Designing a minibinder against an HNH endonuclease domain-containing protein

The surface this binder covers is a largely helical patch of an HNH endonuclease domain-containing protein from Eubacteriales, with hydrophobic side chains bordered by polar and charged ones. The binder has 64 residues and presents two helices to that patch. All structures here are models, and the effect of each change on binding is calculated rather than measured.

Target sequence, possibly one domain of the full protein: MATKYWKEIIENSKLTDIYTGEGFNNSNYEKLGNVSIDHFMPWSFIGHDKLWNLVPTFKNVNSSKSDNLPSLEKYFESFKEMQFKGVDFMRKRKNGTKYLEDYLDVNKELDLKGICSINGVINRERFYRDIDNTIKPIYQIAYNQGYGEWEYRNRGLEYKEIIREEMPIYK

Starting binder: NEGAAFIEAILNPLHEERRSIRRQLKEAKEAGDEDSPEAKELKKQLKVVMKQISFALDVFLEAL

The two are predicted to dock like this:
Amino acid sequence: MATKYWKEIIENSKLTDIYTGEGFNNSNYEKLGNVSIDHFMPWSFIGHDKLWNLVPTFKNVNSSKSDNLPSLEKYFESFKEMQFKGVDFMRKRKNGTKYLEDYLDVNKELDLKGICSINGVINRERFYRDIDNTIKPIYQIAYNQGYGEWEYRNRGLEYKEIIREEMPIYK
Amino acid sequence: NEGAAFIEAILNPLHEERRSIRRQLKEAKEAGDEDSPEAKELKKQLKVVMKQISFALDVFLEAL
């Protein structure tokens, strides 16, 4: 579900990866790996694959992030914008209400039928506040449990051994 | 406060159990035993713990 969701948005929007600022195109796929779905809050902490915690990135970037917390200072505003763009696109698509059920975690009063209607409107300011109130408390919990903070760094060729480990051998 | 008590009483023990299971699975892999019946049971237990963590986080967020 998440891969189909984000690929459809990528194919119909000009999106940039929140961690690198790079666009999703073939040149960057050769450099950074194919599209990979990242758990903003690590899966080992959050325990689910709900869309409100998922963003597209590149395989090599996702592998570098691993099980760490992304820097909120660097990435949280871009994360919220990516999430809003995804919801704003998908609410206009066939089965939008089904895809957007995950966002009831973020706002239980979200009127899925209303925002997915032909004249529907989604409130950007409210959406950003709802994401703030969801992510910030659980981020603090994960931080207090000893999760490391991570920032993307364009590392050199030492990644060769890491790439072998992160690339699926059993594929 | 009440949120902190929930975190300490419910969430933190679950994450400690996750870390313990993950540590045992790492040890099994290093010993070449990752496909043993014991490692398979640990993987099953890890799935259960992760579902419990997901549910507990939902409850915590509901209470905010």
């Amino acid at each position: 579900m998440a891969t189909k969701y984000w690929k459809e948005i990528i194919e119909n929007s000009k999106l940039t990866d929140i961690y690198t600022g790079e666009g999703f195109n073939n040149s960057n796929y050769e450099k950074l790996g194919n599209v990979s779905i990242d758990h903003f809050m690590p899966w080992s902490f959050i325990g689910h694959d709900k869309l409100w915690n998922l963003v597209p990135t590149f395989k090599n970037v996702n592998s570098s992030k691993s099980d760490n917390l992304p820097s909120l200072e660097k990435y949280f505003e871009s994360f919220k914008e990516m999430q809003f763009k995804g919801v704003d696109f998908m609410r206009k698509r066939k089965n939008g209400t089904k895809y957007l059920e995950d966002y009831l975690d973020v706002n239980k009063e979200l009127d899925l039928k209303g925002i997915c209607s032909i004249n529907g409107v989604i409130n950007r300011e409210r959406f950003y506040r709802d994401i703030d109130n969801t992510i910030k408390p659980i981020y603090q919990i994960a931080y207090n449990q000893g999760y490391g903070e991570w920032e993307y760094r364009n590392r050199g060729l030492e990644y060769k051994e890491i790439i072998r480990e992160e690339m699926p051998i059993y594929k | 406060n009440e949120g902190a008590a929930f975190i300490e009483a419910i969430l933190n023990p679950l994450h400690e159990e996750r870390r313990s299971i993950r540590r045992q699975l790492k040890e099994a892999k290093e010993a070449g035993d990752e496909d043993s019946p014991e490692a398979k049971e640990l993987k099953k237990q890890l799935k259960v713990v992760m579902k419990q963590i997901s549910f507990a986080l939902d409850v915590f967020l509901e209470a905010l």

In the starting model, the binder's first helix offers hydrogen bonds from Asn12, His15 and Arg18 to the target around Ser44, Phe45, Gln145 and Tyr147. Its second helix lays Met50, Leu57, Phe60 and Leu61 across the target's Trp43, Phe45, Ile46, Pro137, Ile138 and Ile141, while Asp58 and Glu62 pair with the target's Lys50 and Lys108. Every substitution below is in the binder. Each candidate is made from, and compared with, the best design so far, called the parent sequence.

Candidate 1. Changing leucine 61 to tyrosine and glutamate 62 to serine makes computed binding go down. In the parent, Leu61 rests against the target's Thr134 and Ile138, and Glu62 forms a salt bridge with its Lys108. The candidate cannot be placed reliably on the target. Tyrosine may be too bulky for the leucine's place, and serine cannot form the salt bridge, but the two effects cannot be separated.

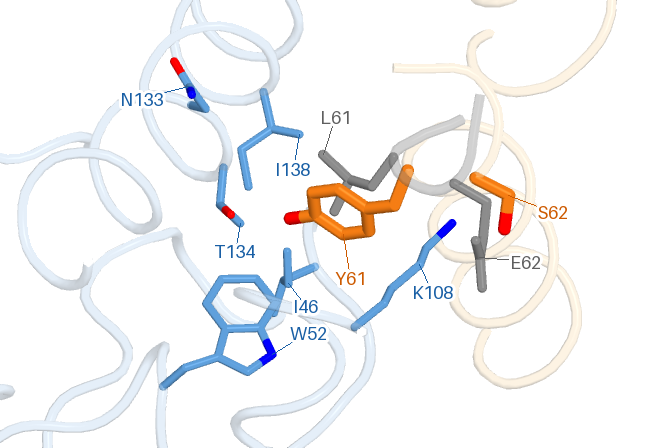
Leucine 61 to tyrosine and glutamate 62 to serine near target Lys108, Thr134 and Ile138, with old side chains gray, new ones orange and target residues blue. Each close-up shows one of several predicted models, with close polar atoms joined by dashes; the discussion ignores those that don't recur across predictions.

Candidate 2. With serine 54 to glycine and leucine 61 to phenylalanine, the modelled interaction gets weaker, and no dependable arrangement emerges. Ser54, midway along the second helix, lies against the target's loop residues Gly47 and His48. Glycine removes that side chain and tends to loosen a helix. A ring at position 61 has now accompanied two declines, which hints at limited room there.

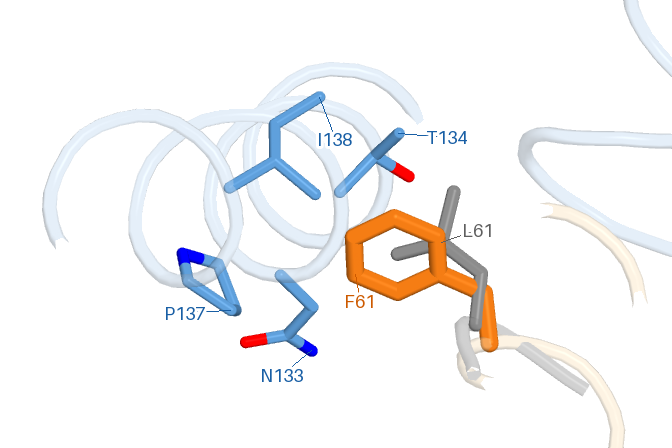
Leucine 61 to phenylalanine, laid onto the parent's pose beside target Thr134, Pro137 and Ile138.

Candidate 3. Methionine 50 to isoleucine, leucine 57 to tyrosine and glutamate 62 to tyrosine give what is expected to be a weaker binder. The parent's Met50 lies against the target's Trp43 and Ser44, and Leu57 against Phe45 and Ile46. Isoleucine has less reach than methionine, and tyrosine may crowd position 57. With the candidate's placement uncertain, neither explanation can be checked.

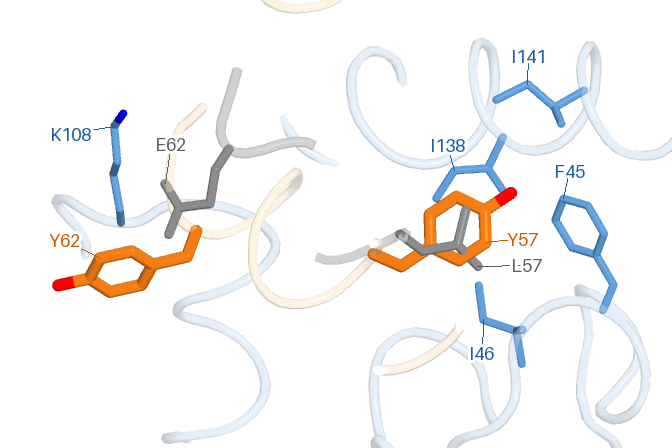
Leucine 57 to tyrosine and glutamate 62 to tyrosine, with target Phe45, Ile46 and Lys108.

Candidate 4. Asparagine 12 to serine is paired with leucine 57 to glutamate, and computed binding goes down. Asn12 makes a hydrogen bond to the target's Gln145 that the shorter serine may not reach. Glutamate would put a charge against the target's Phe45 and Ile46, shedding water with little in return. The model settles on no convincing complex.

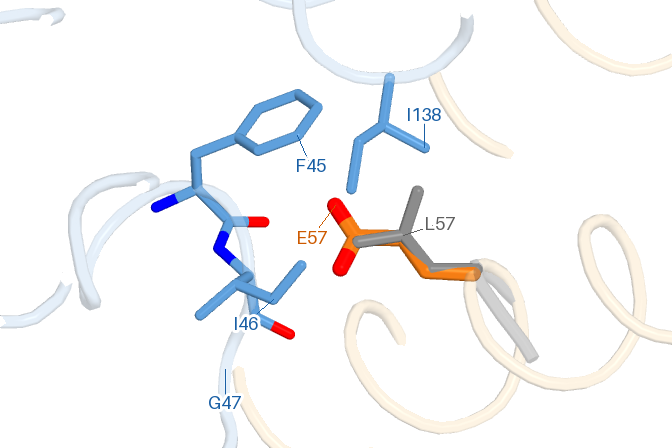
Leucine 57 to glutamate, laid onto the parent's pose beside target Phe45, Ile46 and Ile138.

Candidate 5. Substituting leucine 11 to phenylalanine and leucine 57 to aspartate weakens the modelled interaction. Leu11, in the first helix, only grazes the target's Ile141 and Gln145. The new contacts cannot be established, but a second acid facing the target's Phe45 and Ile46 is the likelier liability.

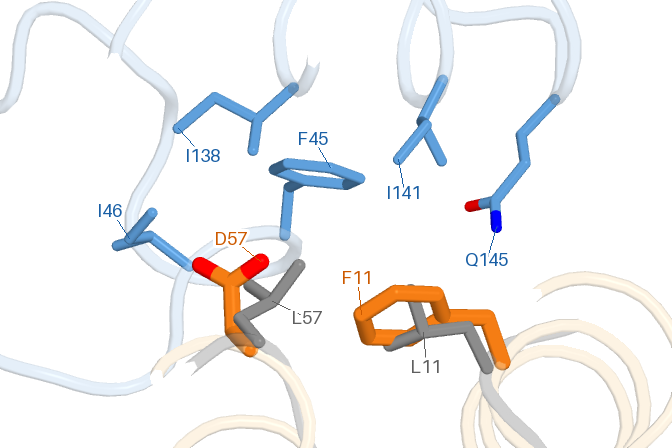
Leucine 57 to aspartate and leucine 11 to phenylalanine, laid onto the parent's pose near target Phe45, Ile46, Ile141 and Gln145.

Candidate 6. After serine 54 to threonine and glutamate 62 to arginine, computed binding stays about level. Thr54 makes a hydrogen bond to the backbone of the target's Gly47. Arg62 still lies along the target's Lys108, but like charges replace the salt bridge. Elsewhere, the binder's Met50 loses contact with target Ser44, and Asp58 loses its bridge to target Lys50. Either gains offset losses or these salt bridges contribute little. The parent sequence is kept.

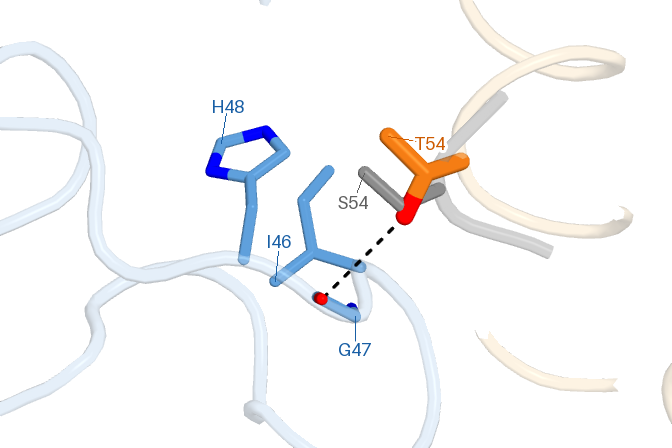
Serine 54 to threonine, with target Ile46, Gly47 and His48.

Candidate 7. The combination of methionine 50 to valine and phenylalanine 60 to leucine is expected to be a weaker binder. The parent's Phe60 spreads its ring over the target's Pro137, Ile138 and Ile141, while Met50 reaches Trp43. Both replacements are hydrophobic but smaller, so they may cover too little of these surfaces. How the candidate would sit remains unresolved.

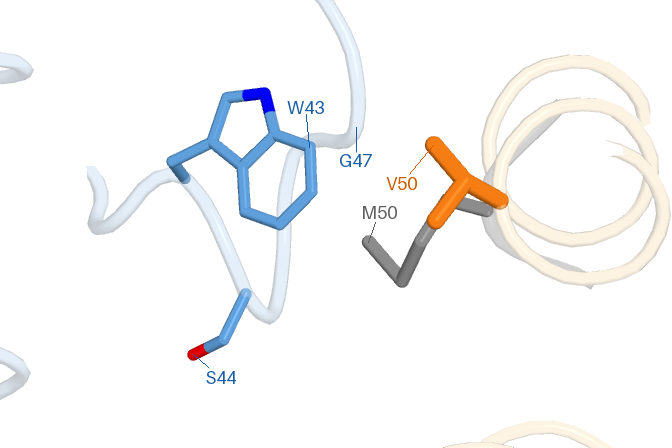
Methionine 50 to valine, with target Trp43, Ser44 and Gly47.

Candidate 8. Leucine 57 to lysine, together with leucine 64 to methionine, sends computed binding down and leaves the binder without a well-defined position. Leu64, the last residue, touches the target's Pro137, and methionine is a mild change there. Lysine is the more probable cause: a positive charge seems no better suited to the target's Phe45 and Ile46 than a negative one.

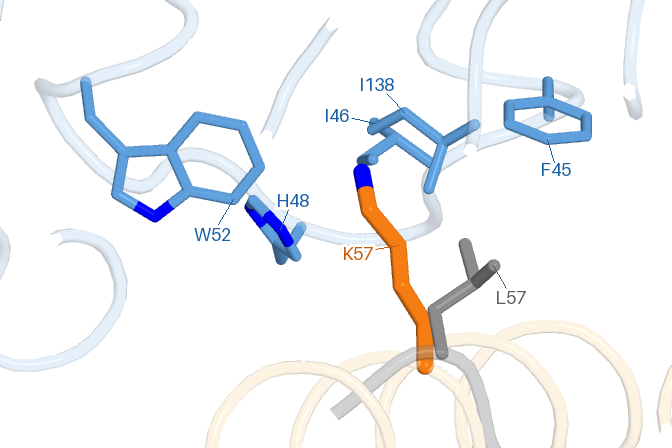
Leucine 57 to lysine, laid onto the parent's pose among target Phe45, Ile46, His48 and Trp52.

Candidate 9. With methionine 50 to aspartate and glutamate 62 to alanine, the modelled interaction gets weaker. Aspartate puts a short, charged group where methionine met the target's Trp43, and alanine gives up the pairing with its Lys108. No trustworthy complex results. Since candidate 6 tolerates loss of that salt bridge, suspicion falls more on position 50.

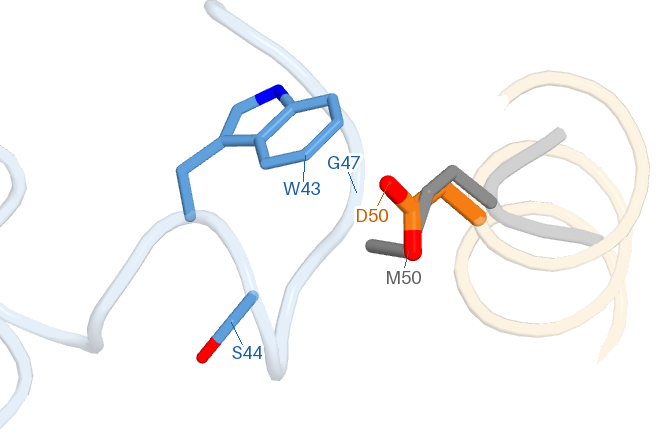
Methionine 50 to aspartate, laid onto the parent's pose beside target Trp43, Ser44 and Gly47.

Candidate 10. Arginine 18 to lysine, leucine 57 to glutamine and glutamate 62 to tyrosine together lower computed binding. Arg18 makes hydrogen bonds to the target's Ser44 backbone and Tyr147, and lysine has fewer donors with which to span them. Glutamine is uncharged but still polar for a site facing the target's Phe45 and Ile46. Either could matter, as the candidate's orientation is in doubt.

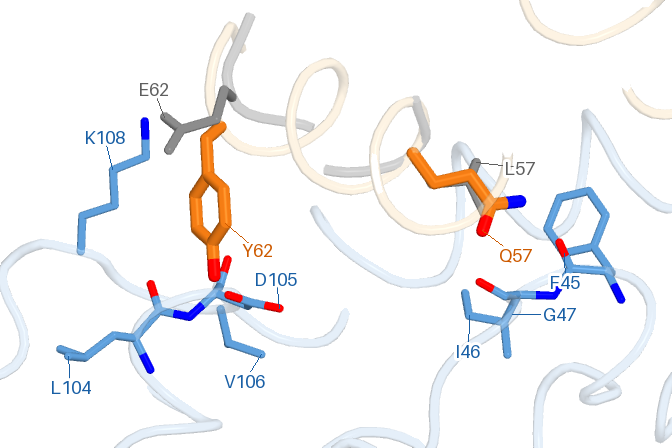
Leucine 57 to glutamine and glutamate 62 to tyrosine, laid onto the parent's pose near target Phe45, Ile46, Asp105 and Lys108.

Candidate 11. Isoleucine 53 to leucine and leucine 57 to isoleucine produce what is expected to be a weaker binder, with no secure placement. The two positions are one helical turn apart, and Ile53 only brushes the target's Phe45 and Ile46, which Leu57 contacts fully. Both substitutions keep size and hydrophobicity and merely move a branch. The contacts do not explain the decline or show which is responsible.

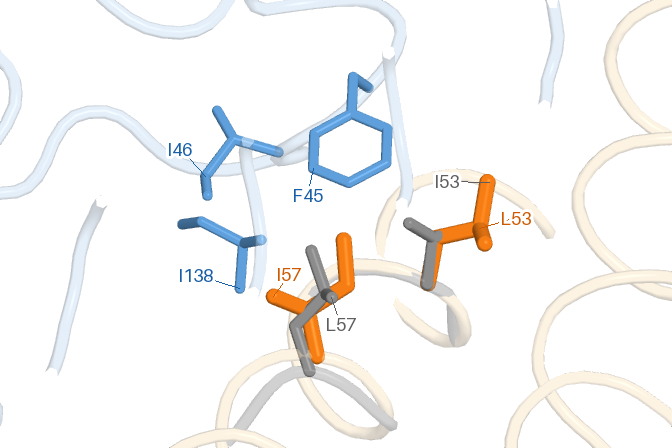
Leucine 57 to isoleucine and isoleucine 53 to leucine, laid onto the parent's pose beside target Phe45, Ile46 and Ile138.

Candidate 12. Glutamate 62 to tyrosine and leucine 64 to valine leave the modelled interaction essentially unchanged. Tyr62 lies against the target's Lys108 without a salt bridge, and the shorter Val64 no longer keeps hold of its Pro137. Both original contacts therefore appear dispensable, and Tyr62 is unlikely to account by itself for candidates 3 and 10. The parent sequence stays.

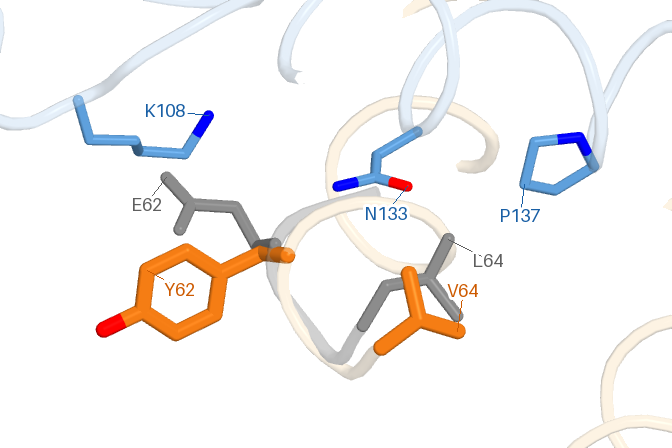
Glutamate 62 to tyrosine and leucine 64 to valine, with target Lys108, Asn133 and Pro137.

Candidate 13. Computed binding goes down with arginine 22 to asparagine, serine 54 to proline and leucine 57 to alanine. Arg22 has only a glancing contact with the target's Ser44. Proline, lacking a backbone NH, may kink the second helix beside the target's Gly47, and alanine would leave Phe45 and Ile46 largely uncovered. The model offers no reliable complex to distinguish these effects.

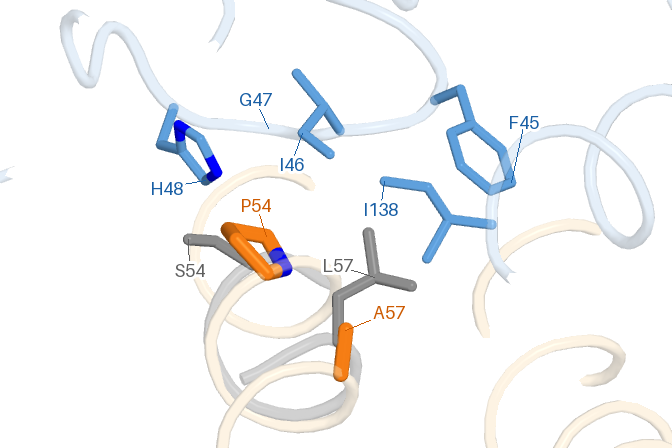
Serine 54 to proline and leucine 57 to alanine, laid onto the parent's pose near target Phe45, Ile46, Gly47 and His48.

Candidate 14. A binder carrying methionine 50 to arginine, isoleucine 53 to glycine and glutamate 62 to tyrosine is expected to be weaker. Its placement is again uncertain. Arginine brings a charge to the contact with the target's Trp43, and glycine removes hydrophobic bulk near Phe45 and Ile46 and may destabilize the helix. As Tyr62 is tolerated in candidate 12, these two are the likelier causes.

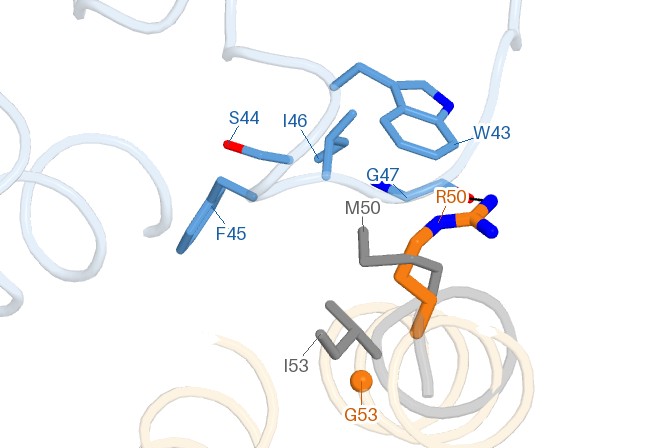
Methionine 50 to arginine and isoleucine 53 to glycine, with target Trp43, Ser44, Phe45 and Ile46.

Candidate 15. With histidine 15 to glutamine, arginine 19 to lysine and phenylalanine 60 to tyrosine, the modelled interaction gets much stronger. His15 lay against the target's Phe45 and Gln145, making hydrogen bonds to the backbone of the former and to the latter. Gln15 bonds instead to the backbone of target Ser44. Arg19 only skimmed target Gln145, and Lys19 has no persistent partner. Tyr60 keeps a ring on the target's Pro137 and Ile141 but leaves Ile138.

Elsewhere, the binder's Glu8 now meets target Ile141 and Asn144, with a hydrogen bond to the latter. Binder Arg18, Ser54 and Asp58 lose their links to target Tyr147, His48 and Lys50, respectively. The flexible glutamine may let the first helix seat better, but no single substitution can be credited. All three are carried forward in the new parent sequence.

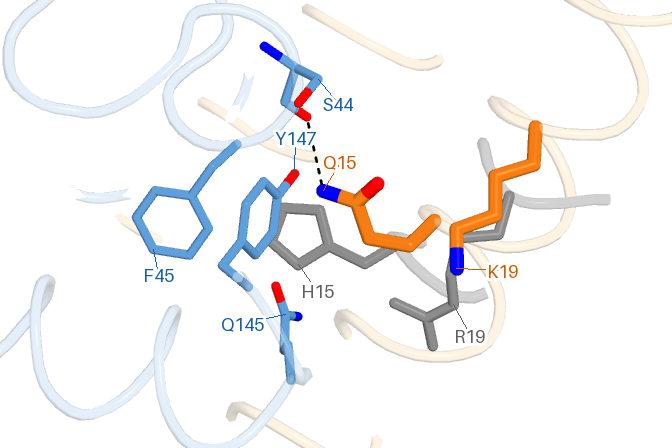
Histidine 15 to glutamine and arginine 19 to lysine, with target Ser44, Phe45, Gln145 and Tyr147.

Candidate 16. Methionine 50 to leucine, serine 54 to valine and glutamate 62 to aspartate make computed binding go down sharply. In this parent, Met50 touches the target's Trp43, Ser44 and Gly47, Ser54 touches Gly47, and Glu62 bridges to Lys108. Leucine may lack methionine's reach, and valine lacks the hydroxyl that serine and threonine offer the loop. These remain inferences, because the candidate has no stable placement in the model.

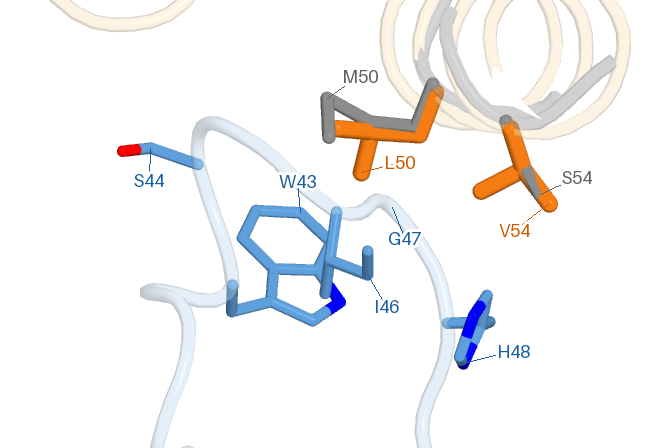
Methionine 50 to leucine and serine 54 to valine, laid onto the parent's pose near target Trp43, Ser44, Gly47 and His48.

Candidate 17. Alanine 4 to proline, leucine 11 to phenylalanine and leucine 64 to valine yield what is expected to be a much weaker binder, with no clear way of docking. Ala4 and Leu11 lie at the fringe of the target's Ile141, and Leu64 meets its Pro137. Val64 is tolerated in candidate 12, which points toward the first helix: proline may disturb its start, or phenylalanine may crowd the interface.

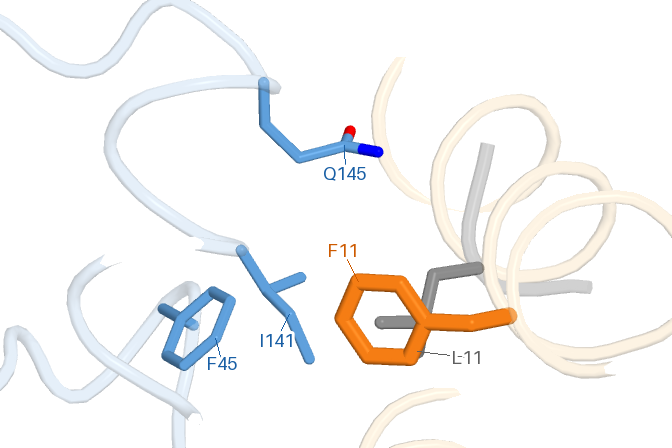
Leucine 11 to phenylalanine, with target Phe45, Ile141 and Gln145.

Candidate 18. Proline 13 to glutamine and leucine 57 to isoleucine make computed binding go up substantially. Position 13 has no lasting contact with the target before or after, and Ile57 meets the target's Phe45 and Ile46 just as leucine did. Elsewhere, the binder's Asn12 gains a hydrogen bond to target Gln145, Gln15 settles against the same residue, and Tyr60 regains target Ile138. Binder Ile7 leaves target Ile141, and Glu8 leaves Asn144.

Removing a proline from within the first helix plausibly regularizes it and repositions its polar side chains. Ile57 also appears in the weaker candidate 11, so its effect may depend on its surroundings, and neither substitution is tested alone. Both are kept.

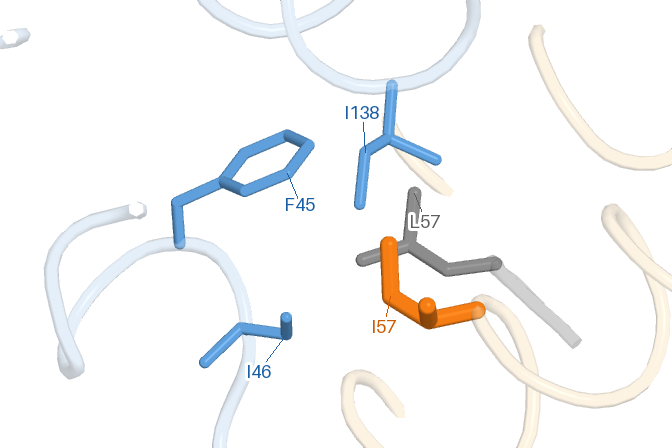
Leucine 57 to isoleucine, with target Phe45, Ile46 and Ile138.

Candidate 18 is the best design overall and is expected to be a much stronger binder than the starting sequence. It differs from the start at Gln13, Gln15, Lys19, Ile57 and Tyr60. In its confidently modelled complex, Lys19 also makes a hydrogen bond to the backbone of target Gln145, and Asp58 again pairs with target Lys50.

Final binder: NEGAAFIEAILNQLQEERKSIRRQLKEAKEAGDEDSPEAKELKKQLKVVMKQISFAIDVYLEAL

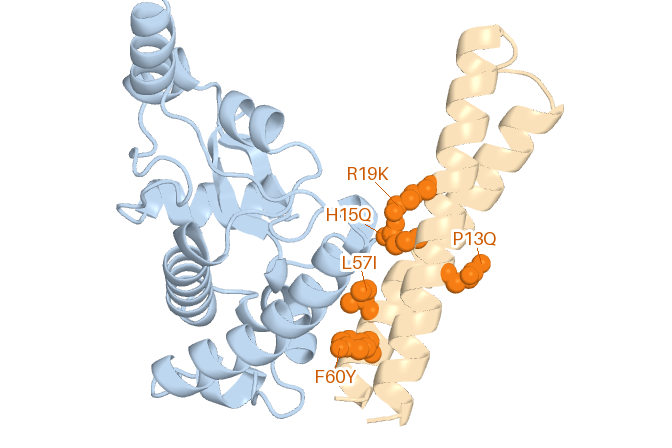
The final complex, with the target pale blue, the binder pale orange and the side chains that differ from the start as orange spheres.

For this target, the predictions favor a hydrophobic second helix. Binder position 57 suits leucine or, in the final sequence, isoleucine against the target's Phe45 and Ile46. Position 50 suits methionine against Trp43, position 60 an aromatic ring over Pro137, Ile138 and Ile141, and position 61 leucine against Thr134 and Ile138. Position 54 accepts a small hydroxyl side chain beside the target's Gly47, while positions 62 and 64 are more forgiving.

On the first helix, the predictions favor polar side chains, with Asn12, Gln15 and Lys19 making hydrogen bonds to the target's Gln145 and Ser44 and Arg18 resting beside Ser44. They argue against charged, polar or very small residues at binder position 57, replacing Met50, rings at positions 11 and 61, and proline or glycine within the helices. Since every candidate combines substitutions, these preferences rest on patterns across candidates rather than on isolated tests.